# Mutating a nanobody against the phage protein Acb1

The nanobody covered a broad surface of Acb1, the anti-CBASS protein of Yersinia phage phiR1-RT, where strands, loops and a helical stretch near the C-terminus mix aromatic, aliphatic and charged side chains.

Target sequence: MLTFDEAAEGLYVAAKYSELTLDAIEMLQRELKVPNPVPREKIHSTICYSRVMVPYSVASGSFEVATSGHLEVWNHGSSPLLVLVLDSDYLRCRHQYARAIGATHDFQDYTPHITLSYNVGVLKYPKEKYPIRVVLDREYKEPLKLDWADDLK

Starting nanobody: QVQLVESGGGLVQPGGSLRLSCAASGFTFGDYLDIWVRQAPGKGPEWIAYIAPDGNAYRDDSTKGRFTISRDNAKNTLYLQMTSLKPEDTALYYCARYELGPGVKSYRGPGTQVTVSS

Here is the predicted structure of the unmutated complex.
């Protein structure tokens, strides 16, 4: 039997990107003719989803997050995702910061990325390093609440 | 309208097994963090298993590998396979879904009762 003293409330932390970065991501989606592309307003990178709340201080200001990445397809059974895996020391360091102050991470690896499609199907895509300048607009955080009153509309 | 609906609960003897299902409807494609949560009488809600958008699954250590979460996106269905059930597993089990991205949205079902008793 497992009980937690903390409320059944986790933490989600993510990065939003500059308008120029969003333009570049949209251009990549268009050039590859990506099916089911992630809409501009939902482009982001997860830094942390933790089962416990911690006092994470979000960063503000423009920071270069990455200058390159590469494309991968990640499979969730029948709904493969197309992602741009980022070569990002920044995001890895921010994830490590969250862990250092007590956030959980229930897997061995953290792979910074931007999801380009939630269901890519079969798509031929380049495997090489892809140069792309990724600039932070801001980090944001949200509680992952299990409070039943907030969610049914 | 989006909706999550659980099924598969019931009365089971100690040592038994159950497979819970959570049917998702009305959801579009998205980064979903899907969770099974339980709430026993007199206790707060408890994360017991979740599956991340990339398909990686977590099981809470307290279940000692007895519970396995999975997701079938073609059927829009989340599963919790429960084995070696114990009386302390008696609870209302419900699924929850977080749509990740700017402005997290969360959803949950009404739950399905699991009762483990002789």
């Amino acid at each position: 039997m497992l009980t937690f003293d903390e409320a059944a409330e986790g933490l989600y932390v993510a990065a939003k990107y500059s308008e120029l970065t969003l333009d570049a991501i949209e251009m990549l989606q268009r050039e590859l003719k990506v099916p089911n592309p992630v809409p501009r307003e939902k482009i982001h990178s997860t830094i942390c989803y933790s089962r416990v709340m911690v006092p994470y201080s979000v960063a503000s200001g423009s920071f270069e997050v990455a200058t390159s990445g590469h494309l991968e397809v990640w499979n969730h059974g029948s709904s493969p995702l197309l992602v741009l895996v980022l070569d990002s020391d920044y995001l890895r360091c921010r994830h490590q910061y969250a862990r250092a102050i007590g956030a959980t991470h229930d897997f061995q690896d953290y792979t910074p990325h931007i999801t380009l499609s939630y269901n890519v199907g079969v798509l031929k895509y380049p495997k090489e390093k892809y140069p792309i300048r990724v600039v932070l607009d801001r980090e944001y955080k949200e509680p992952l609440k299990l409070d039943w009153a907030d969610d049914l509309k | 309208q989006v909706q999550l609906v659980e099924s598969g609960g019931g009365l089971v003897q100690p040592g038994g097994s159950l497979r819970l299902s959570c049917a998702a409807s009305g959801f579009t494609f998205g980064d979903y963090l899907d969770i099974w949560v339980r709430q026993a009488p007199g206790k707060g809600p408890e994360w017991i298993a979740y599956i991340a958008p990339d398909g990686n699954a977590y099981r809470d250590d307290s279940t000692k590998g007895r519970f396995t979460i999975s997701r079938d996106n073609a059927k829009n269905t989340l599963y919790l396979q429960m084995t070696s059930l114990k009386p302390e597993d008696t609870a209302l089990y419900y699924c929850a879904r977080y749509e990740l991205g700017p402005g997290v949205k969360s959803y949950r079902g009404p739950g399905t009762q699991v009762t483990v008793s002789s």

All structures and outcomes were computed, not measured. Numbering is sequential along each chain and follows no antibody scheme. Each candidate was made from, and compared with, the best design so far, called the template.

## Candidate 1: F29S, A57I, P102K

In the binder, CDR1 Phe29 lay against target Asn36, Tyr118 and Asn119, CDR2 Ala57 grazed target Phe107, and CDR3 Pro102 met target Lys42, His44 and Tyr140. Predicted binding deteriorated.

The pose shifted. Ser29 made a backbone hydrogen bond to target Lys42, while Ile57 and Lys102 made only glancing contacts. Lost packing at positions 29 and 102 may have contributed.

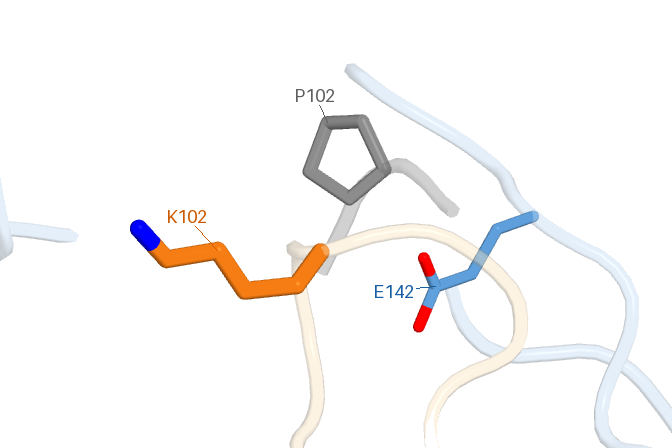
P102K near target Glu142, with the old binder overlaid on the new pose (old side chain gray, new orange, target blue). Throughout, dashed lines are the polar contacts of just the one model drawn; the text follows the consensus of the predictions, so the two can differ.

## Candidate 2: F29P, A52K, Y98F

Besides Phe29, these mutations replaced CDR2 Ala52, beside target Tyr49 and Phe107, and CDR3 Tyr98, which touched target Leu144 and hydrogen-bonded to the Lys145 backbone. With them installed, the nanobody was modelled as an equivalent binder.

Pro29 retained target Tyr118, and Lys52 kept alanine's partners. Phe98 lost the hydrogen bond but lay along target Leu144, Lys145 and Leu146, possibly in compensation.

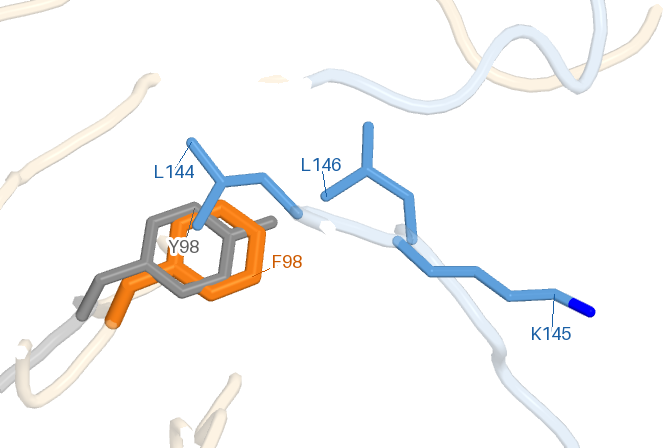
Y98F beside target Leu144, Lys145 and Leu146.

## Candidate 3: F29P, P53V, P102E

Phe29 and Pro102, still with their starting contacts, changed alongside CDR2 Pro53, which rested on target Tyr49. The computed verdict was slightly improved binding, and this became the template.

Pro29 only brushed target Tyr118, and Val53 met target Leu81. Glu102 kept target Tyr140 and added a salt bridge to Arg138. That charge pair plausibly helped, though no mutation was isolated.

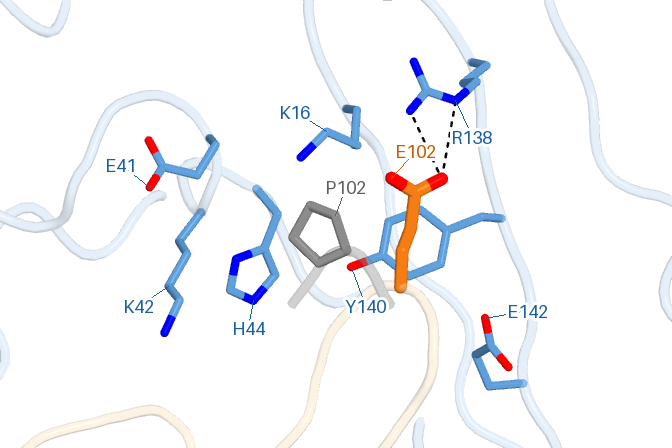
P102E among target Lys42, His44, Arg138 and Tyr140.

## Candidate 4: N56G, E102P, V104I

CDR2 Asn56 contacted target Phe107, Glu102 paired with target Arg138, and CDR3 Val104 sat on target Glu142 and Leu144. The variant was predicted to be about as able to bind.

Gly56 made little contact, and Pro102 gave up the salt bridge but kept target Tyr140. Ile104 reached target Tyr12 and made a backbone hydrogen bond to Glu142, perhaps offsetting the loss.

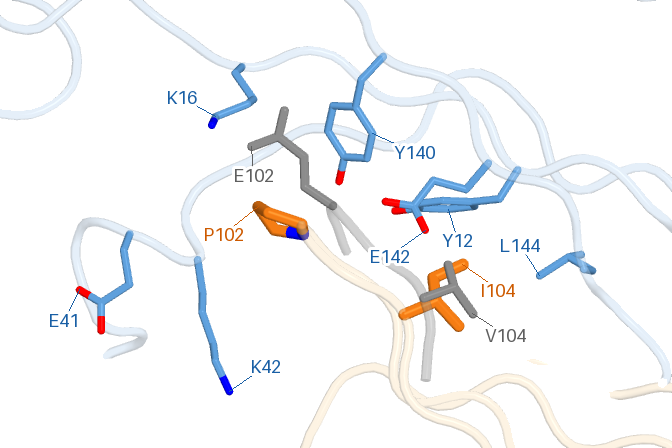
E102P and V104I near target Tyr12, Tyr140 and Glu142.

## Candidate 5: Y58N

CDR2 Tyr58 leaned on target Arg51 and Asp106. With Y58N, predicted binding improved, and the mutation was carried forward.

Asn58 let go of Arg51 but stayed against Asp106 and hydrogen-bonded to it. A compact amide may have suited this charged patch better than a bulky ring.

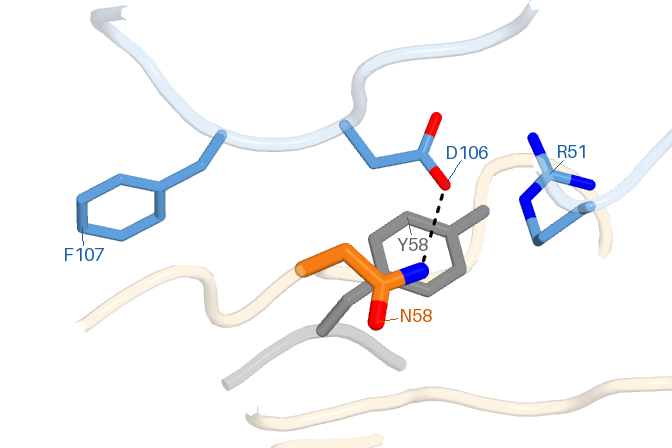
Y58N beside target Arg51, Asp106 and Phe107.

## Candidate 6: A57S, N58Y, Y98F

In the new template, Ala57 touched target Phe107, Asn58 bonded to target Asp106, and Tyr98 engaged target Leu144, Trp148 and the Lys145 backbone. Modelled binding was essentially unaffected by the mutations.

Ser57 made only light contact, Tyr58 met target Met1, Arg51 and Asp106, and Phe98 lost the hydrogen bond. The pose shifted, and new framework contacts with the target's N-terminus may have masked the cost of restoring Tyr58.

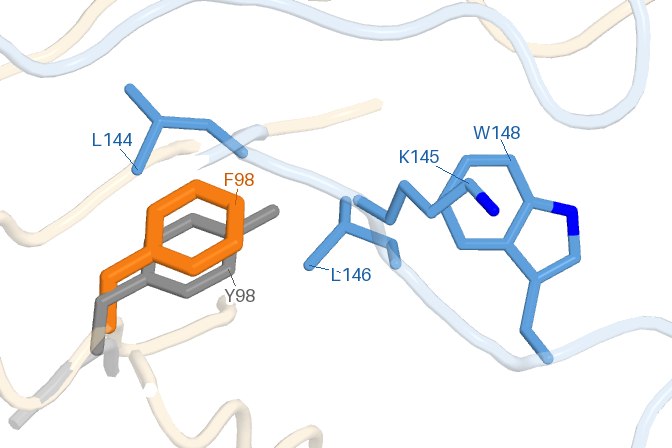
Y98F near target Leu144, Lys145, Leu146 and Trp148.

## Candidate 7: N56S

Asn56 only skimmed target Phe107 in this template. Predicted binding held steady with serine.

Ser56 settled against target Tyr49 and Phe107, while binder Tyr50 lost its packing against target Asp106. Exchanging small polar residues here seemed an even trade.

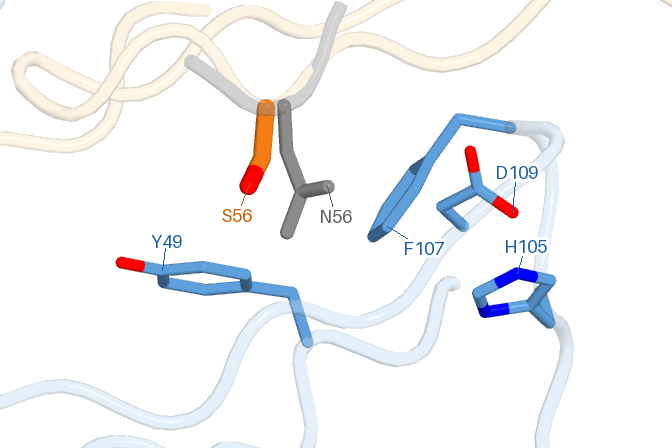
N56S near target Tyr49 and Phe107.

## Candidate 8: G55N, A57Q, V104H

CDR2 Gly55 made a backbone hydrogen bond to target His76, Ala57 touched target Phe107, and Val104 met target Glu142 and Leu144. With these mutations installed, the model suggested a probably inferior binder.

Asn55 kept the backbone bond, Gln57 hydrogen-bonded to target Thr111 and the Asp109 backbone, and His104 met target Glu142 and Pro143. However, the pose shifted and binder Glu102 lost target Arg138 and Tyr140, which may have outweighed the gains.

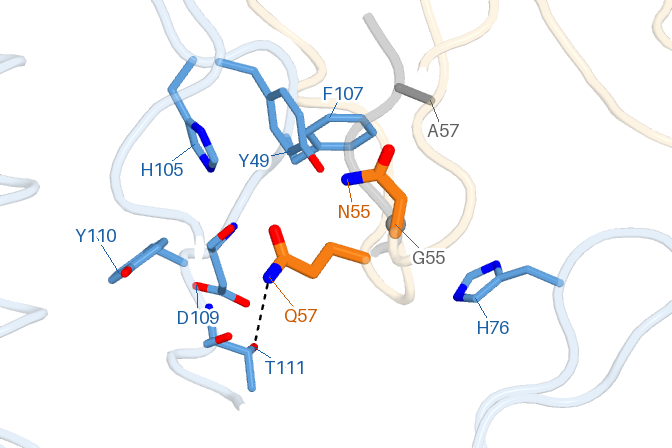
A57Q and G55N near target His76, Phe107, Asp109 and Thr111, with the old binder overlaid on the new pose.

## Candidate 9: A52N, A57T, Y98F

Ala52 rested on target Tyr49 and Ala57 on target Phe107, while Tyr98 bonded to the target Lys145 backbone. The computed verdict was probably reduced binding.

In a shifted pose, Asn52 moved to Phe107, Thr57 merely grazed target Gln108, and Phe98 lost both its hydrogen bond and target Trp148. Branched threonine might have fitted poorly, but its effect was not isolated.

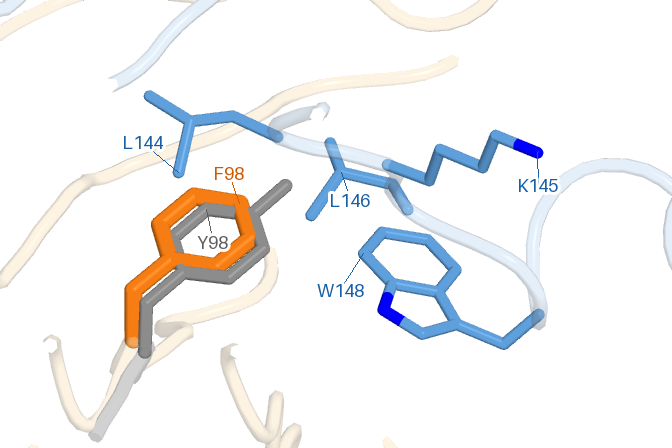
Y98F alongside target Leu144, Lys145, Leu146 and Trp148.

## Candidate 10: A57T, N58Y, Y98L

Ala57 and Asn58 contacted target Phe107 and Asp106 respectively, and Tyr98 spanned target Leu144, Lys145 and Trp148. This variant was predicted to be less able to bind.

The pose moved again. Thr57 hardly reached Phe107, Tyr58 lacked asparagine's hydrogen bond, and Leu98 touched only target Leu146. Giving up polar anchors in both CDR2 and CDR3 was a plausible cause.

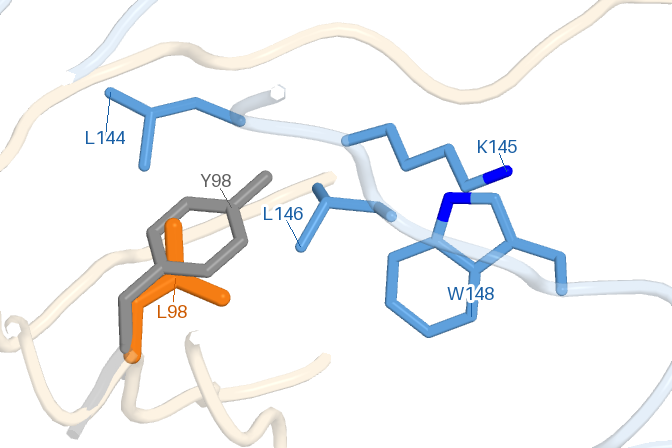
Y98L near target Leu144, Lys145, Leu146 and Trp148.

## Candidate 11: A52N

Ala52, against target Tyr49, was now changed alone. With A52N, modelled binding held steady.

Asn52 switched to target Phe107, and binder Arg59 gained a backbone hydrogen bond with target Asp106. One aromatic neighbour apparently served as well as the other, so A52N alone was unlikely to explain candidate 9.

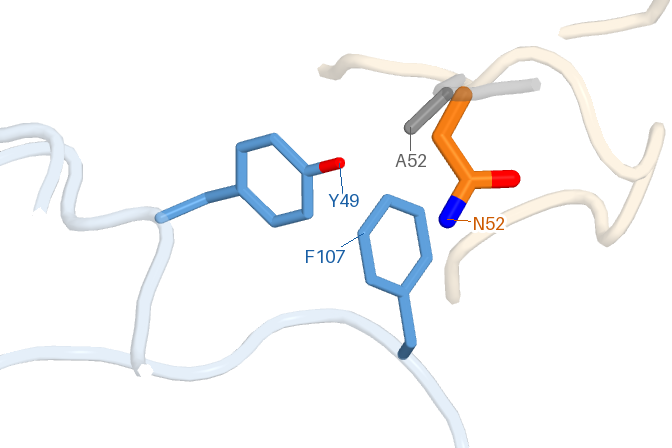
A52N with target Tyr49 and Phe107.

## Candidate 12: R59N

CDR2 Arg59 had only a marginal contact with target Asp106. Predicted binding was essentially unaffected by its replacement.

Asn59 found no lasting partner, and some framework contacts rearranged. The arginine probably contributed little in this template.

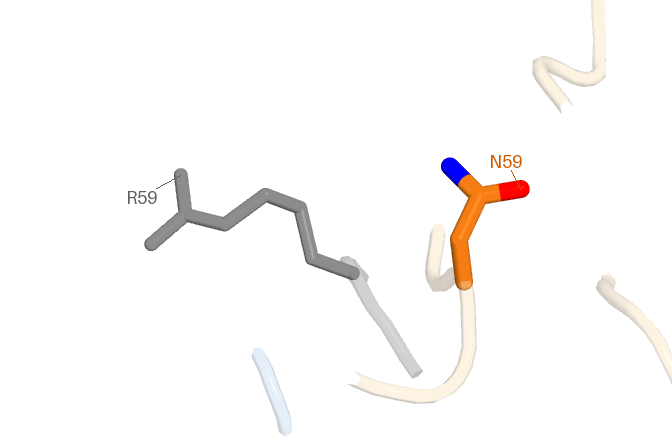
R59N, with no target residue close enough to draw.

## Candidate 13: G103N

CDR3 Gly103 hydrogen-bonded through its backbone to target Glu142. Computed binding stayed about level with the template.

Asn103 lost that bond and only brushed Glu142. New framework contacts with target Phe4 and Leu152 may have made up the difference.

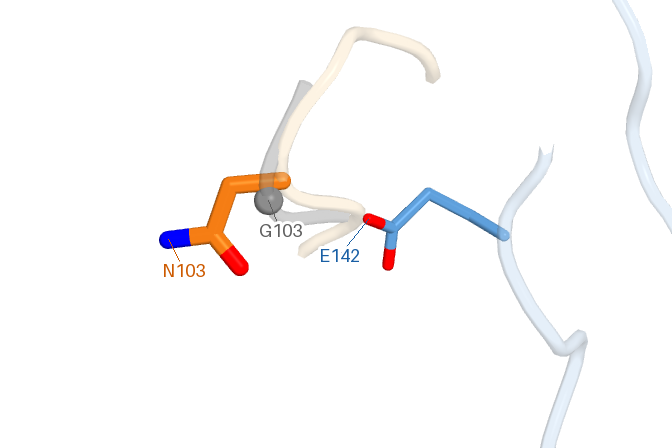
G103N beside target Glu142.

## Candidate 14: G55Y

Gly55 held target His76 through a backbone hydrogen bond alone. With tyrosine installed, the nanobody was predicted to be a superior binder and became the template.

Tyr55 preserved the bond and nestled against target His76 and Phe107, probably covering ring surfaces that glycine left exposed. Nearby, binder Asn56 gained target Trp74, binder Tyr50 bonded to the target Tyr49 backbone, and binder Arg59 formed a salt bridge with target Glu72.

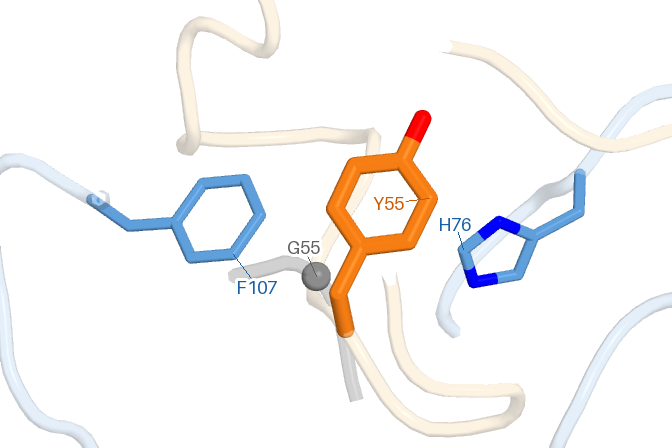
G55Y with target His76 and Phe107.

## Candidate 15: E102Y

Glu102 paired with target Arg138 and lay against Tyr140. The computed verdict on E102Y was reduced binding.

Tyr102 hydrogen-bonded to the target Glu41 backbone instead, and binder Val104 lost target Glu142 and Leu144. The neutral ring could not replace the charge pair, and its bulk may have displaced the loop.

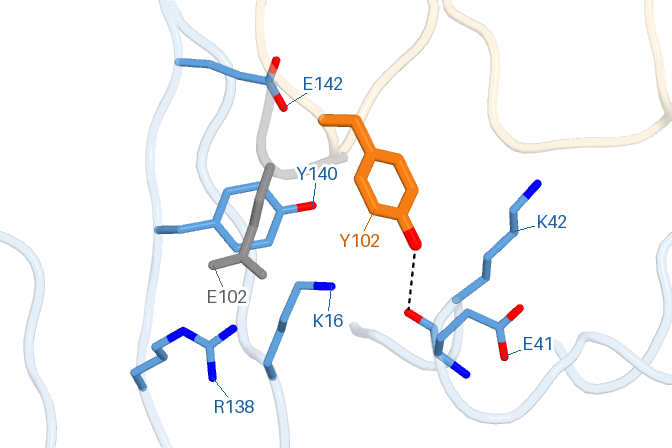
E102Y among target Glu41, Arg138 and Tyr140.

## Candidate 16: N56I

Asn56 now rested on target Trp74. The N56I variant was expected to leave the nanobody less able to bind.

Ile56 met target His76 instead. Binder Arg59 lost its salt bridge, and binder Tyr50 rearranged its contacts. Since glycine and serine were tolerated in earlier templates, a branched hydrophobic side chain may have disturbed CDR2.

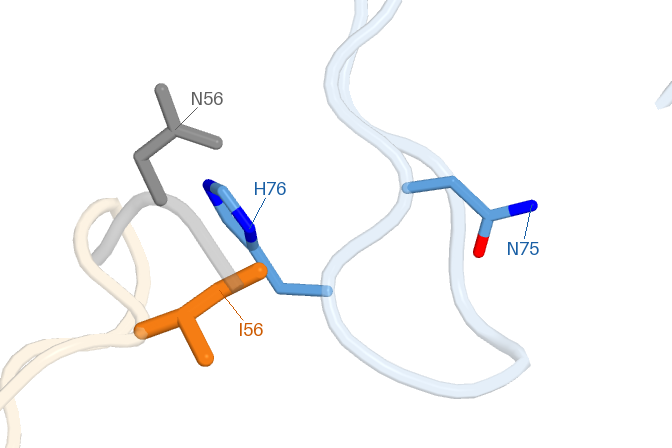
N56I near target Asn75 and His76, with the old binder overlaid on the new pose.

## Candidate 17: E102D

This mutation kept the charge of Glu102, the partner of target Arg138 and Tyr140, but removed a methylene. Predicted binding was diminished.

Asp102 paired with target Lys42 instead, while binder Gly103 lost its bond to target Glu142 and binder Val104 left target Leu144. Aspartate was probably too short to reach glutamate's partners with the loop in place.

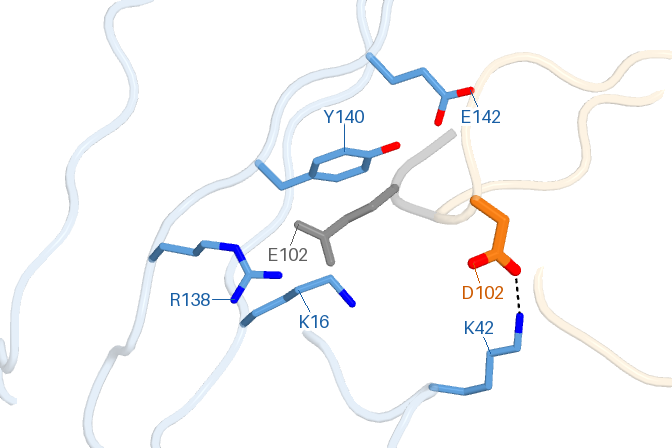
E102D among target Lys42, Arg138, Tyr140 and Glu142.

## The best design

Candidate 14 ranked highest, with predicted binding far better than the start. It carried F29P, P53V, G55Y, Y58N and P102E.

Final sequence: QVQLVESGGGLVQPGGSLRLSCAASGFTPGDYLDIWVRQAPGKGPEWIAYIAVDYNANRDDSTKGRFTISRDNAKNTLYLQMTSLKPEDTALYYCARYELGEGVKSYRGPGTQVTVSS

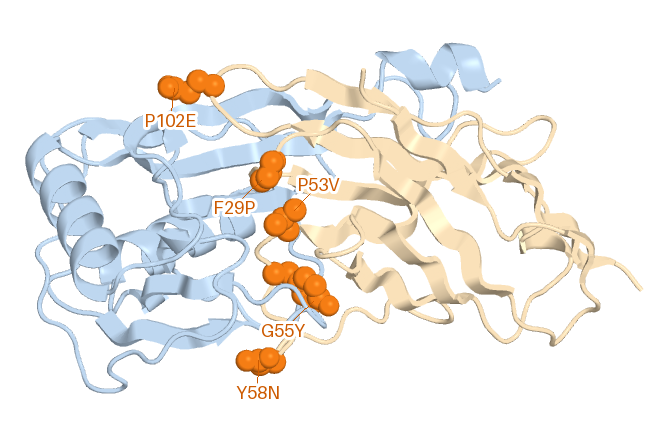
The final complex, with the target pale blue, the binder pale orange and side chains that differ from the start as orange spheres.

## What Acb1 wants from a binder

In CDR2, the predictions favored tyrosine at binder position 55, against target His76 and Phe107, and small polar residues at 56 and 58. Asn58 ended up bonded to the target Val73 backbone, so its original partner was apparently replaceable. Isoleucine at 56 was disfavored. Larger residues at 57 appeared only in combinations, but isoleucine, threonine and glutamine each accompanied worse or probably worse predictions.

In CDR3, the predictions favored glutamate at 102, reaching target Arg138 and Tyr140. Proline, which kept Tyr140, was tolerated in one combination, whereas aspartate and tyrosine lost both partners and were the substitutions to avoid.

The rest of the modelled interface relied largely on binder Trp47, Tyr50, Tyr98, Leu100 and Val104, whose aromatic and aliphatic side chains covered target Tyr49, Arg51, Phe107 and Leu144. None was mutated alone, but the best-ranked design kept them all, adding ring packing and well-placed polar contacts around them.